# A nanobody against bacterial arsenate reductase

The target, arsenate reductase: MSVTIYHNPRCSKSRAALQLLKENGIECEVVEYLKSPPSAERLDAIIRLLGMEPRALMRKNEAPYKTENLADQSLSREQLIAAMIKNPVLIERPIVFTETGATLGRPPENVLQTPGLHD

The starting nanobody: EVQLLESGGGLVQPGGSLRLSCAASGFTINEYLVSWVRQAPGKGPEWVSGIAARSDKTYYAASVKGRFTISRDNSKNTLYLQMNSLRAEDTAVYYCARIRIELSESRSGPRGQGTLVTVSS

Predicted complex (target, then binder):
């Protein structure tokens, strides 16, 4: 079982979540998703593990949210996910996930809820 | 050998209280983040609360914050969960669990049998 964090070093909550995992002895793979964005398939799986709708994961204050009209309710799930792959700044962070679950680290301590972190 | 033994569950009316205990052996409870996890019938496991290694820092799921209190007694190597203002949705088998330190480790830590909490009128 592996633990991954989608991390942005410039985000204070992302740094706090990573630090919390390290302080509690949790080894994890750190992925800077802005440099290495996920595939649409991978992001779709993560959103399903989060139990969220794709738009709920979007940072709505980022320019692509407005310029690509992502508030439009007629957009499909596939179109919303594709927009996040095209514009990774849209993806809210940090996200911590395992094979069985995912959490959004807002607040950072939510990451302790991630399924698979405990025996 | 690491072992965890939960106790203190039972049948209680809504609004009631219970205190769960988890006796740990084979490791020092203060050296790890330790947590309570519950599983309701037909659902997956849900993390409830945790307490950090070597500190009083505690963490709670939103669904229980303000109603449940996690604590530990290092002299007894025991973890506790005080559950107040219980609701029907708190009905579950409650387990204590230790944080996994090395996720590549081939050995899974032992799980206790859990303790059943039933909240019903």
């Amino acid at each position: 079982m592996s633990v991954t964090i989608y991390h942005n070093p410039r985000c204070s909550k992302s740094r706090a979540a990573l630090q919390l995992l390290k302080e509690n002895g949790i080894e994890c793979e750190v992925v800077e998703y802005l440099k290495s964005p996920p595939s649409a398939e991978r992001l779709d799986a993560i959103i399903r593990l989060l139990g969220m709708e794709p738009r709920a994961l979007m940072r709505k204050n980022e320019a692509p949210y407005k310029t690509e009209n992502l508030a439009d309710q007629s957009l499909s799930r596939e179109q919303l996910i594709a927009a996040m792959i095209k514009n990774p700044v849209l993806i809210e962070r940090p996200i911590v996930f395992t094979e069985t679950g995912a959490t959004l680290g807002r607040p950072p301590e939510n990451v302790l809820q991630t399924p698979g972190l405990h025996d | 050998e690491v072992q965890l033994l939960e106790s203190g569950g039972g049948l209680v009316q809504p609004g009631g209280s219970l205190r769960l205990s988890c006796a740990a052996s084979g490791f020092t409870i203060n050296e790890y983040l330790v947590s309570w996890v519950r599983q309701a019938p037909g659902k997956g496991p849900e993390w409830v609360s945790g307490i950090a290694a070597r500190s009083d820092k505690t963490y709670y799921a939103a669904s229980v914050k303000g109603r449940f209190t996690i604590s530990r007694d290092n002299s007894k190597n025991t973890l506790y969960l005080q559950m107040n203002s219980l609701r029907a949705e708190d009905t579950a088998v409650y387990y204590c669990a230790r944080i996994r330190i090395e996720l590549s480790e081939s050995r899974s830590g032992p799980r206790g049998q859990g303790t059943l909490v039933t909240v019903s009128s």

The site combines a helical surface (target L20, N24, E109, L112 and Q113) with loop residues, including I26 and the C-terminal tail of L117, H118 and D119. In the starting design, binder W47 and Y59 lie against the helices, S35 and CDR3 residues 97 to 100 meet the tail, and L33 spans the two regions. Binder L103 reaches the target's N-terminus. Numbering is sequential along each chain and follows no antibody scheme.

All structures and binding outcomes here are computed, not measured. Each mutant is made from the best design so far, the incumbent, and judged against it.

## The target's C-terminal tail

What happens to binding when the nanobody carries S35N in CDR1?

Result: Binding is predicted to deteriorate. Serine rests against target H118 and hydrogen-bonds to it, whereas the mutant cannot be placed reliably on the target. Asparagine can also form hydrogen bonds, so its extra size may be the difficulty.

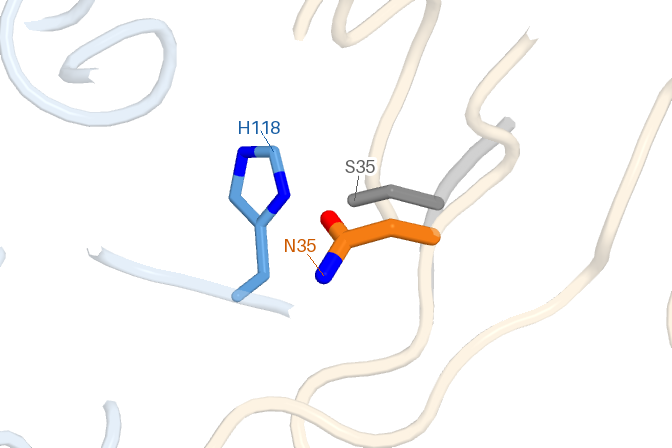
S35N beside target H118, with the old side chain gray, the new one orange and the target's residues blue. In every panel, a dashed line is a polar contact in that particular model; only those that persist from model to model count as bonds in the text.

Does R98E, in CDR3, damage binding?

Result: It does; predicted binding suffers. The backbone of R98 hydrogen-bonds to that of target D119, and with glutamate no dependable complex emerges. Placing a negative charge beside an aspartate plausibly causes repulsion.

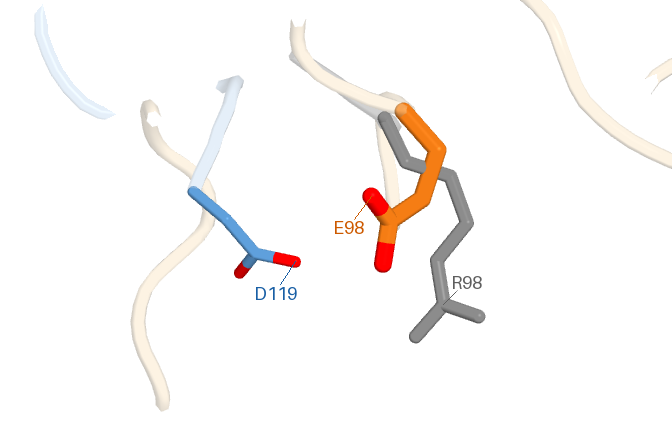
R98E near target D119, with the mutant laid onto the earlier design's pose.

What consequence does R100I, also in CDR3, have for binding?

Result: Modelled binding becomes weaker. R100 pairs its backbone with target L117 and lies along the tail through D119. The mutant's position is uncertain, but short, branched isoleucine seems a poor substitute for a long, positive side chain here.

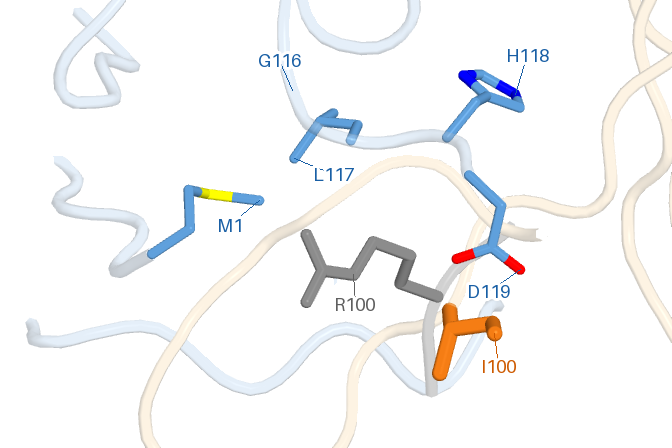
R100I laid onto the earlier pose, with target M1 and G116 to D119.

## Further along CDR3

How does binding respond to E102S?

Result: Binding is expected to improve, and this mutant becomes the incumbent. Neither glutamate nor serine keeps a steady hold on the target, so contacts do not explain the gain. Removing negative charge from a loop that meets an acidic tail is one possible reason.

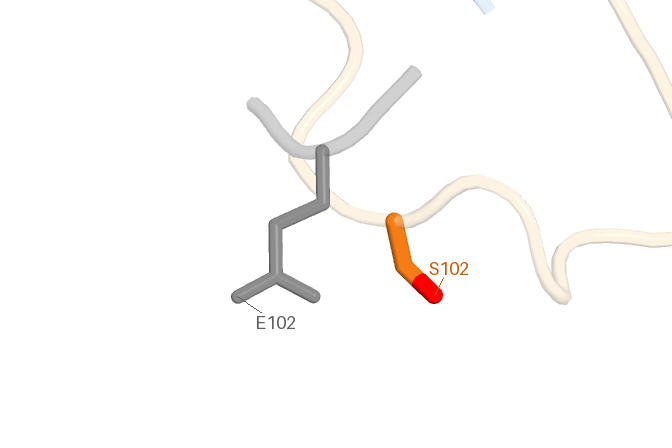
E102S, with the old binder laid onto the new pose and no target residue close enough to draw.

Does G109R harm binding?

Result: It does not; predicted binding improves greatly, and G109R joins E102S in the incumbent. Glycine only grazes target D119, while arginine packs against it. Binder L33 loses contact with target H118, but the added reach and complementary charge apparently outweigh that loss.

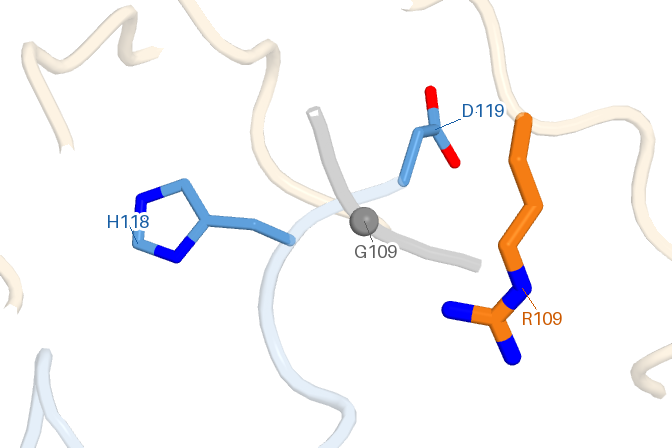
G109R beside target H118 and D119, with the old binder laid onto the new pose.

What effect does S104F have on binding?

Result: Computed binding weakens. Neither residue makes lasting contact with the target, so the interface offers no direct explanation. Phenylalanine may alter the loop's preferred shape while adding nonpolar surface that finds no partner.

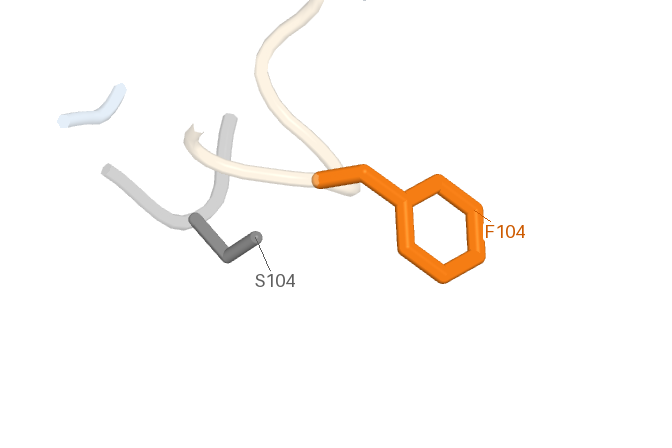
S104F, with the old binder laid onto the new pose and no target residue near enough to show.

## Between the tail and the helices

What happens when the binder carries R100S?

Result: Binding is predicted to deteriorate sharply. In the incumbent, R100 bonds to the backbone of target L117, packs against L117 and H118, and forms a salt bridge with D119. The serine mutant has no convincing bound arrangement. Together with R100I, this suggests that arginine's length and charge matter, since both replacements retain the backbone groups needed for pairing.

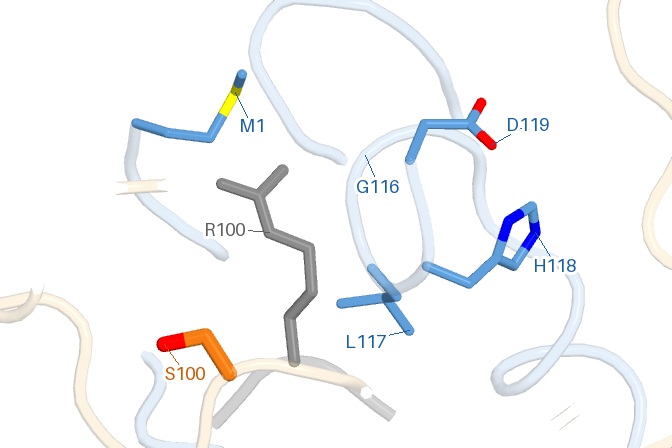
R100S with target M1 and G116 to D119.

Does Y59N, in CDR2, damage binding?

Result: It does; modelled binding suffers badly. Tyrosine covers target L20, E109 and L112 and hydrogen-bonds to N24. With asparagine, the binder's placement becomes unreliable. A small amide probably cannot replace a broad ring against these leucines.

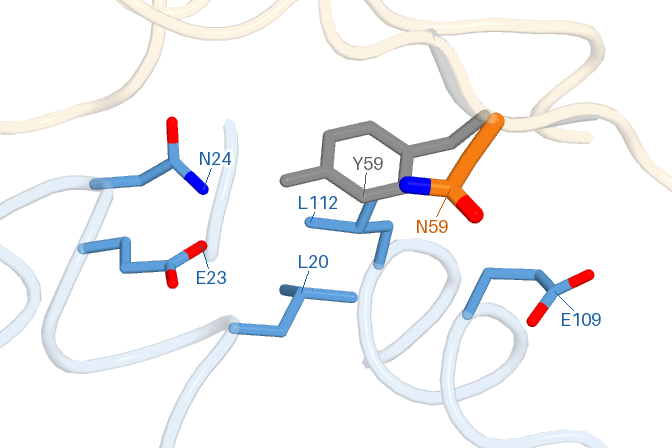
Y59N laid onto the earlier pose, with target L20, E23, N24, E109 and L112.

What consequence does R98N have?

Result: Predicted binding becomes much weaker. In this incumbent, R98 holds target D119 through a salt bridge as well as the backbone hydrogen bond. The mutant yields no trustworthy complex. Asparagine is neutral, which suggests that losing arginine is costly even without the repulsion suspected for glutamate.

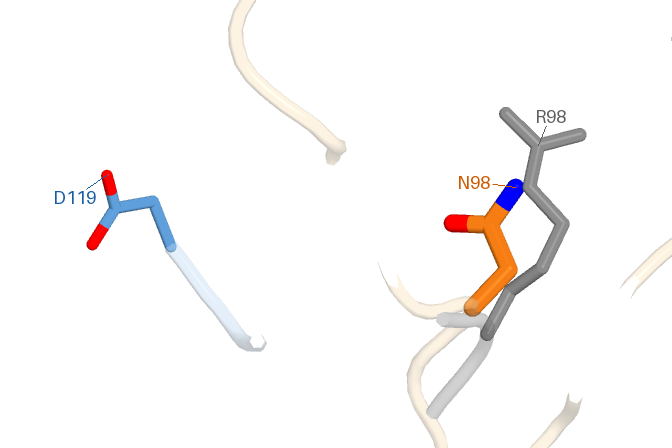
R98N beside target D119.

What happens to binding with P110N, at the end of CDR3?

Result: Binding is expected to fall steeply. Proline only brushes target D119, and asparagine makes no stable contact, yet binder A97 and R100 both lose their packing against target H118. Proline's rigid ring may therefore act indirectly, holding the base of the loop in shape.

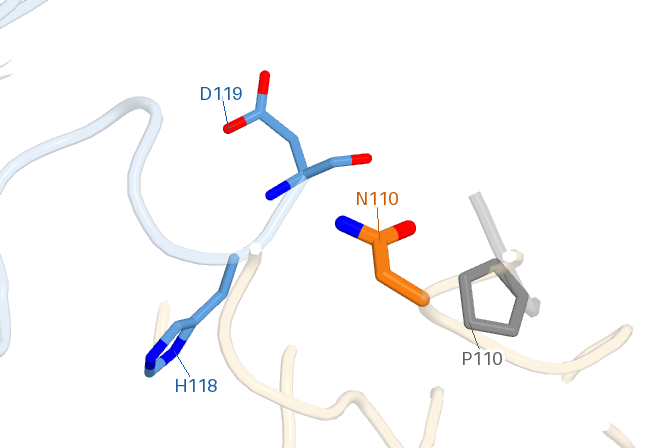
P110N near target H118 and D119, with the old binder laid onto the new pose.

Does I99L, in CDR3, impair binding?

Result: It does not; predicted binding is about level, and the incumbent keeps I99. Leucine preserves isoleucine's contacts with target I26, L117 and H118 and also reaches N24. This largely nonpolar patch seems to accept either shape, and the extra contact brings no clear advantage.

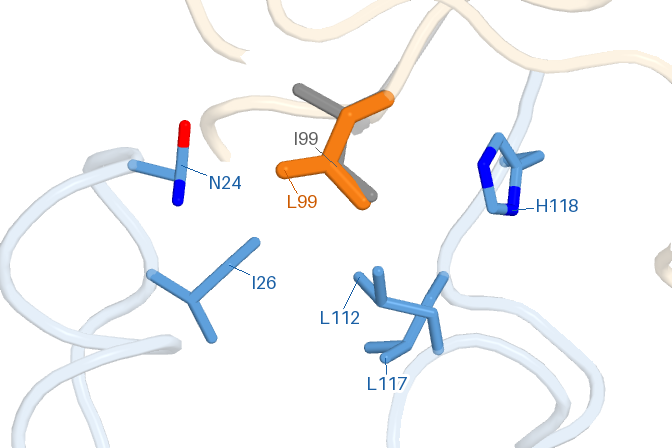
I99L among target N24, I26, L112, L117 and H118.

What does R98I do to binding?

Result: Computed binding becomes far weaker. Both the salt bridge and the backbone bond to target D119 disappear. Target H118 also loses its contacts with binder S35 and R100 and meets binder V37 instead, suggesting a shifted tail. Acidic, neutral polar and hydrophobic replacements have each fallen short, consistent with arginine anchoring D119.

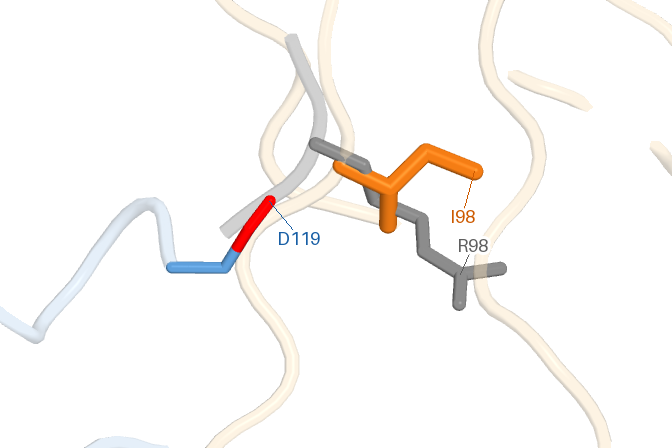
R98I beside target D119.

## The CDR1 and CDR2 face

What happens when CDR2 carries A53R?

Result: Binding is predicted to improve, and A53R is carried forward with E102S and G109R. Alanine scarcely reaches target N24. Arginine packs against N24, bonds to it through its own backbone, and hydrogen-bonds to the backbone of target E23. A long hydrogen-bond donor appears to suit this polar helix end.

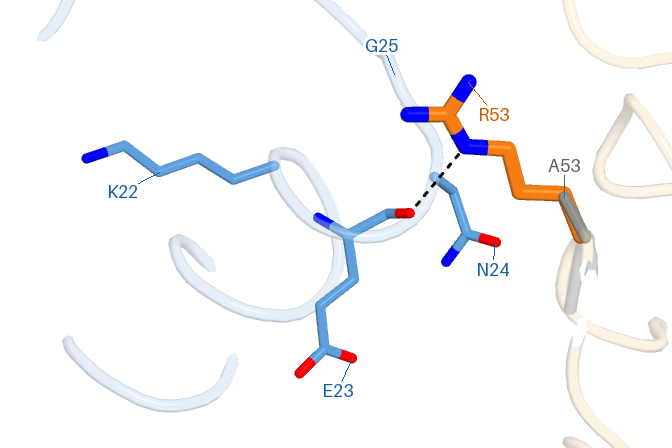
A53R beside target K22, E23, N24 and G25.

Does L33Q, in CDR1, damage binding?

Result: It does; predicted binding suffers severely. Leucine sits against target N24 and L112, while the glutamine mutant has no well-defined position on the target. A polar amide is probably costly to bury beside L112.

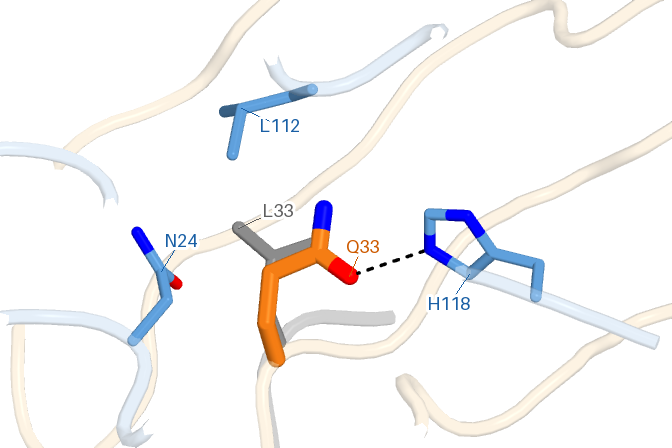
L33Q with target N24, L112 and H118.

What consequence does R53P have for binding?

Result: Modelled binding becomes much weaker. Proline still touches target N24, but the hydrogen bonds to E23 and N24 are gone. Binder Y59 gains packing against target N24, while binder L33 parts from target L112 and binder I99 from target H118. Proline lacks both arginine's side-chain donors and a backbone NH, and its rigidity may also disturb the wider fit.

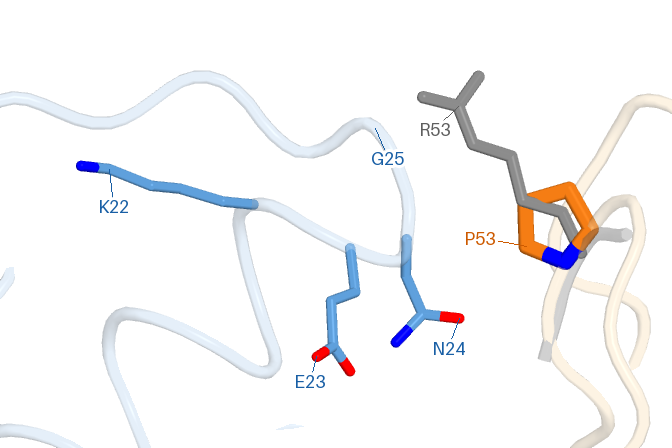
R53P beside target K22, E23, N24 and G25.

How does binding respond to S35H?

Result: Binding is expected to deteriorate greatly. Histidine packs against target H118 but loses serine's hydrogen bond. Binder A97 loses its packing with target H118, binder R100 its packing with target L117, and binder R53 its bond to target E23. As with S35N, the likely lesson is that a larger side chain does not fit well here.

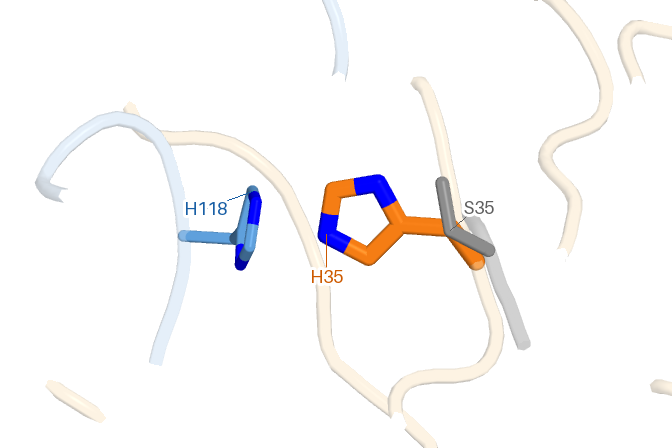
S35H beside target H118.

Does Y59L harm binding?

Result: It does; computed binding drops sharply. Leucine keeps contact with target E109 and L112 but gives up L20 and the hydrogen bond to N24. Also lost are binder W47's packing against target L112, binder R53's bond to target E23, and a salt bridge from binder K65 to target E109. Hydrophobicity alone seems insufficient without tyrosine's reach and hydroxyl.

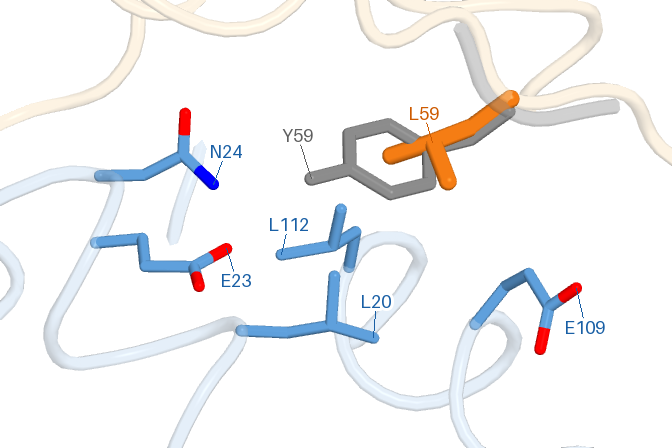
Y59L with target L20, E23, N24, E109 and L112.

What effect does Y59G have?

Result: Predicted binding becomes far weaker. Glycine removes the side chain that spans target L20, N24, E109 and L112, and no reliable bound model results. Like asparagine and leucine, it lacks the hydroxyl-tipped ring that this surface appears to prefer.

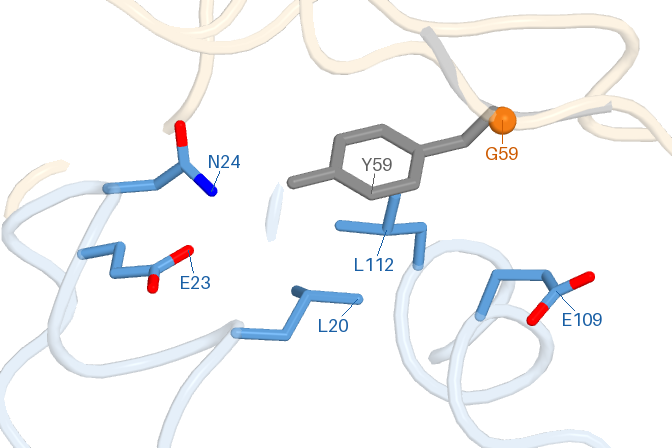
Y59G laid onto the earlier pose, with target L20, E23, N24, E109 and L112.

## The whole interface

The best design carries A53R, E102S and G109R. Its interface is modelled with confidence, and its predicted binding is far better than that of the starting nanobody.

Its sequence: EVQLLESGGGLVQPGGSLRLSCAASGFTINEYLVSWVRQAPGKGPEWVSGIARRSDKTYYAASVKGRFTISRDNSKNTLYLQMNSLRAEDTAVYYCARIRISLSESRSRPRGQGTLVTVSS

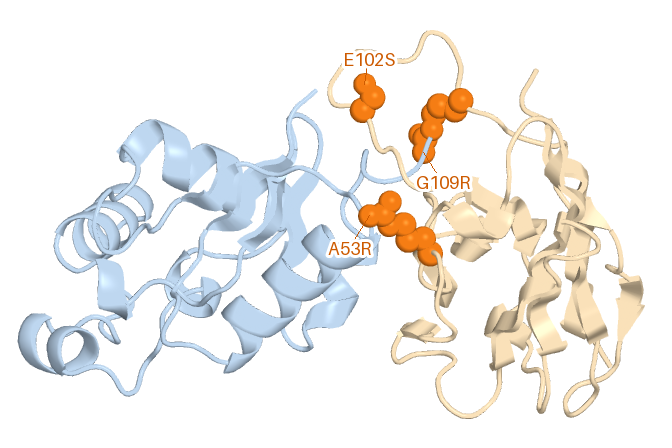
The final complex, with the target pale blue, the binder pale orange and the side chains that differ from the start as orange spheres.

At the target's tail, the predictions favor a CDR3 that pairs backbone to backbone with L117 and D119 and surrounds D119 with arginines at binder positions 98, 100 and 109. Target H118 is best served by small, hydrogen-bonding serine at binder position 35, alongside A97 and either isoleucine or leucine at 99. Binder P110 appears to support this arrangement.

On the helices, they favor tyrosine at binder position 59, nonpolar L33 and W47 against target L112, and arginine at 53 for hydrogen bonds to target E23 and N24. Away from direct contact, serine is preferred to glutamate at binder position 102 and to phenylalanine at 104.

The binder changes they disfavor are extra bulk at 35, a polar amide at 33, proline at 53, and loss of the ring at 59, the proline at 110, or the arginines at 98 and 100.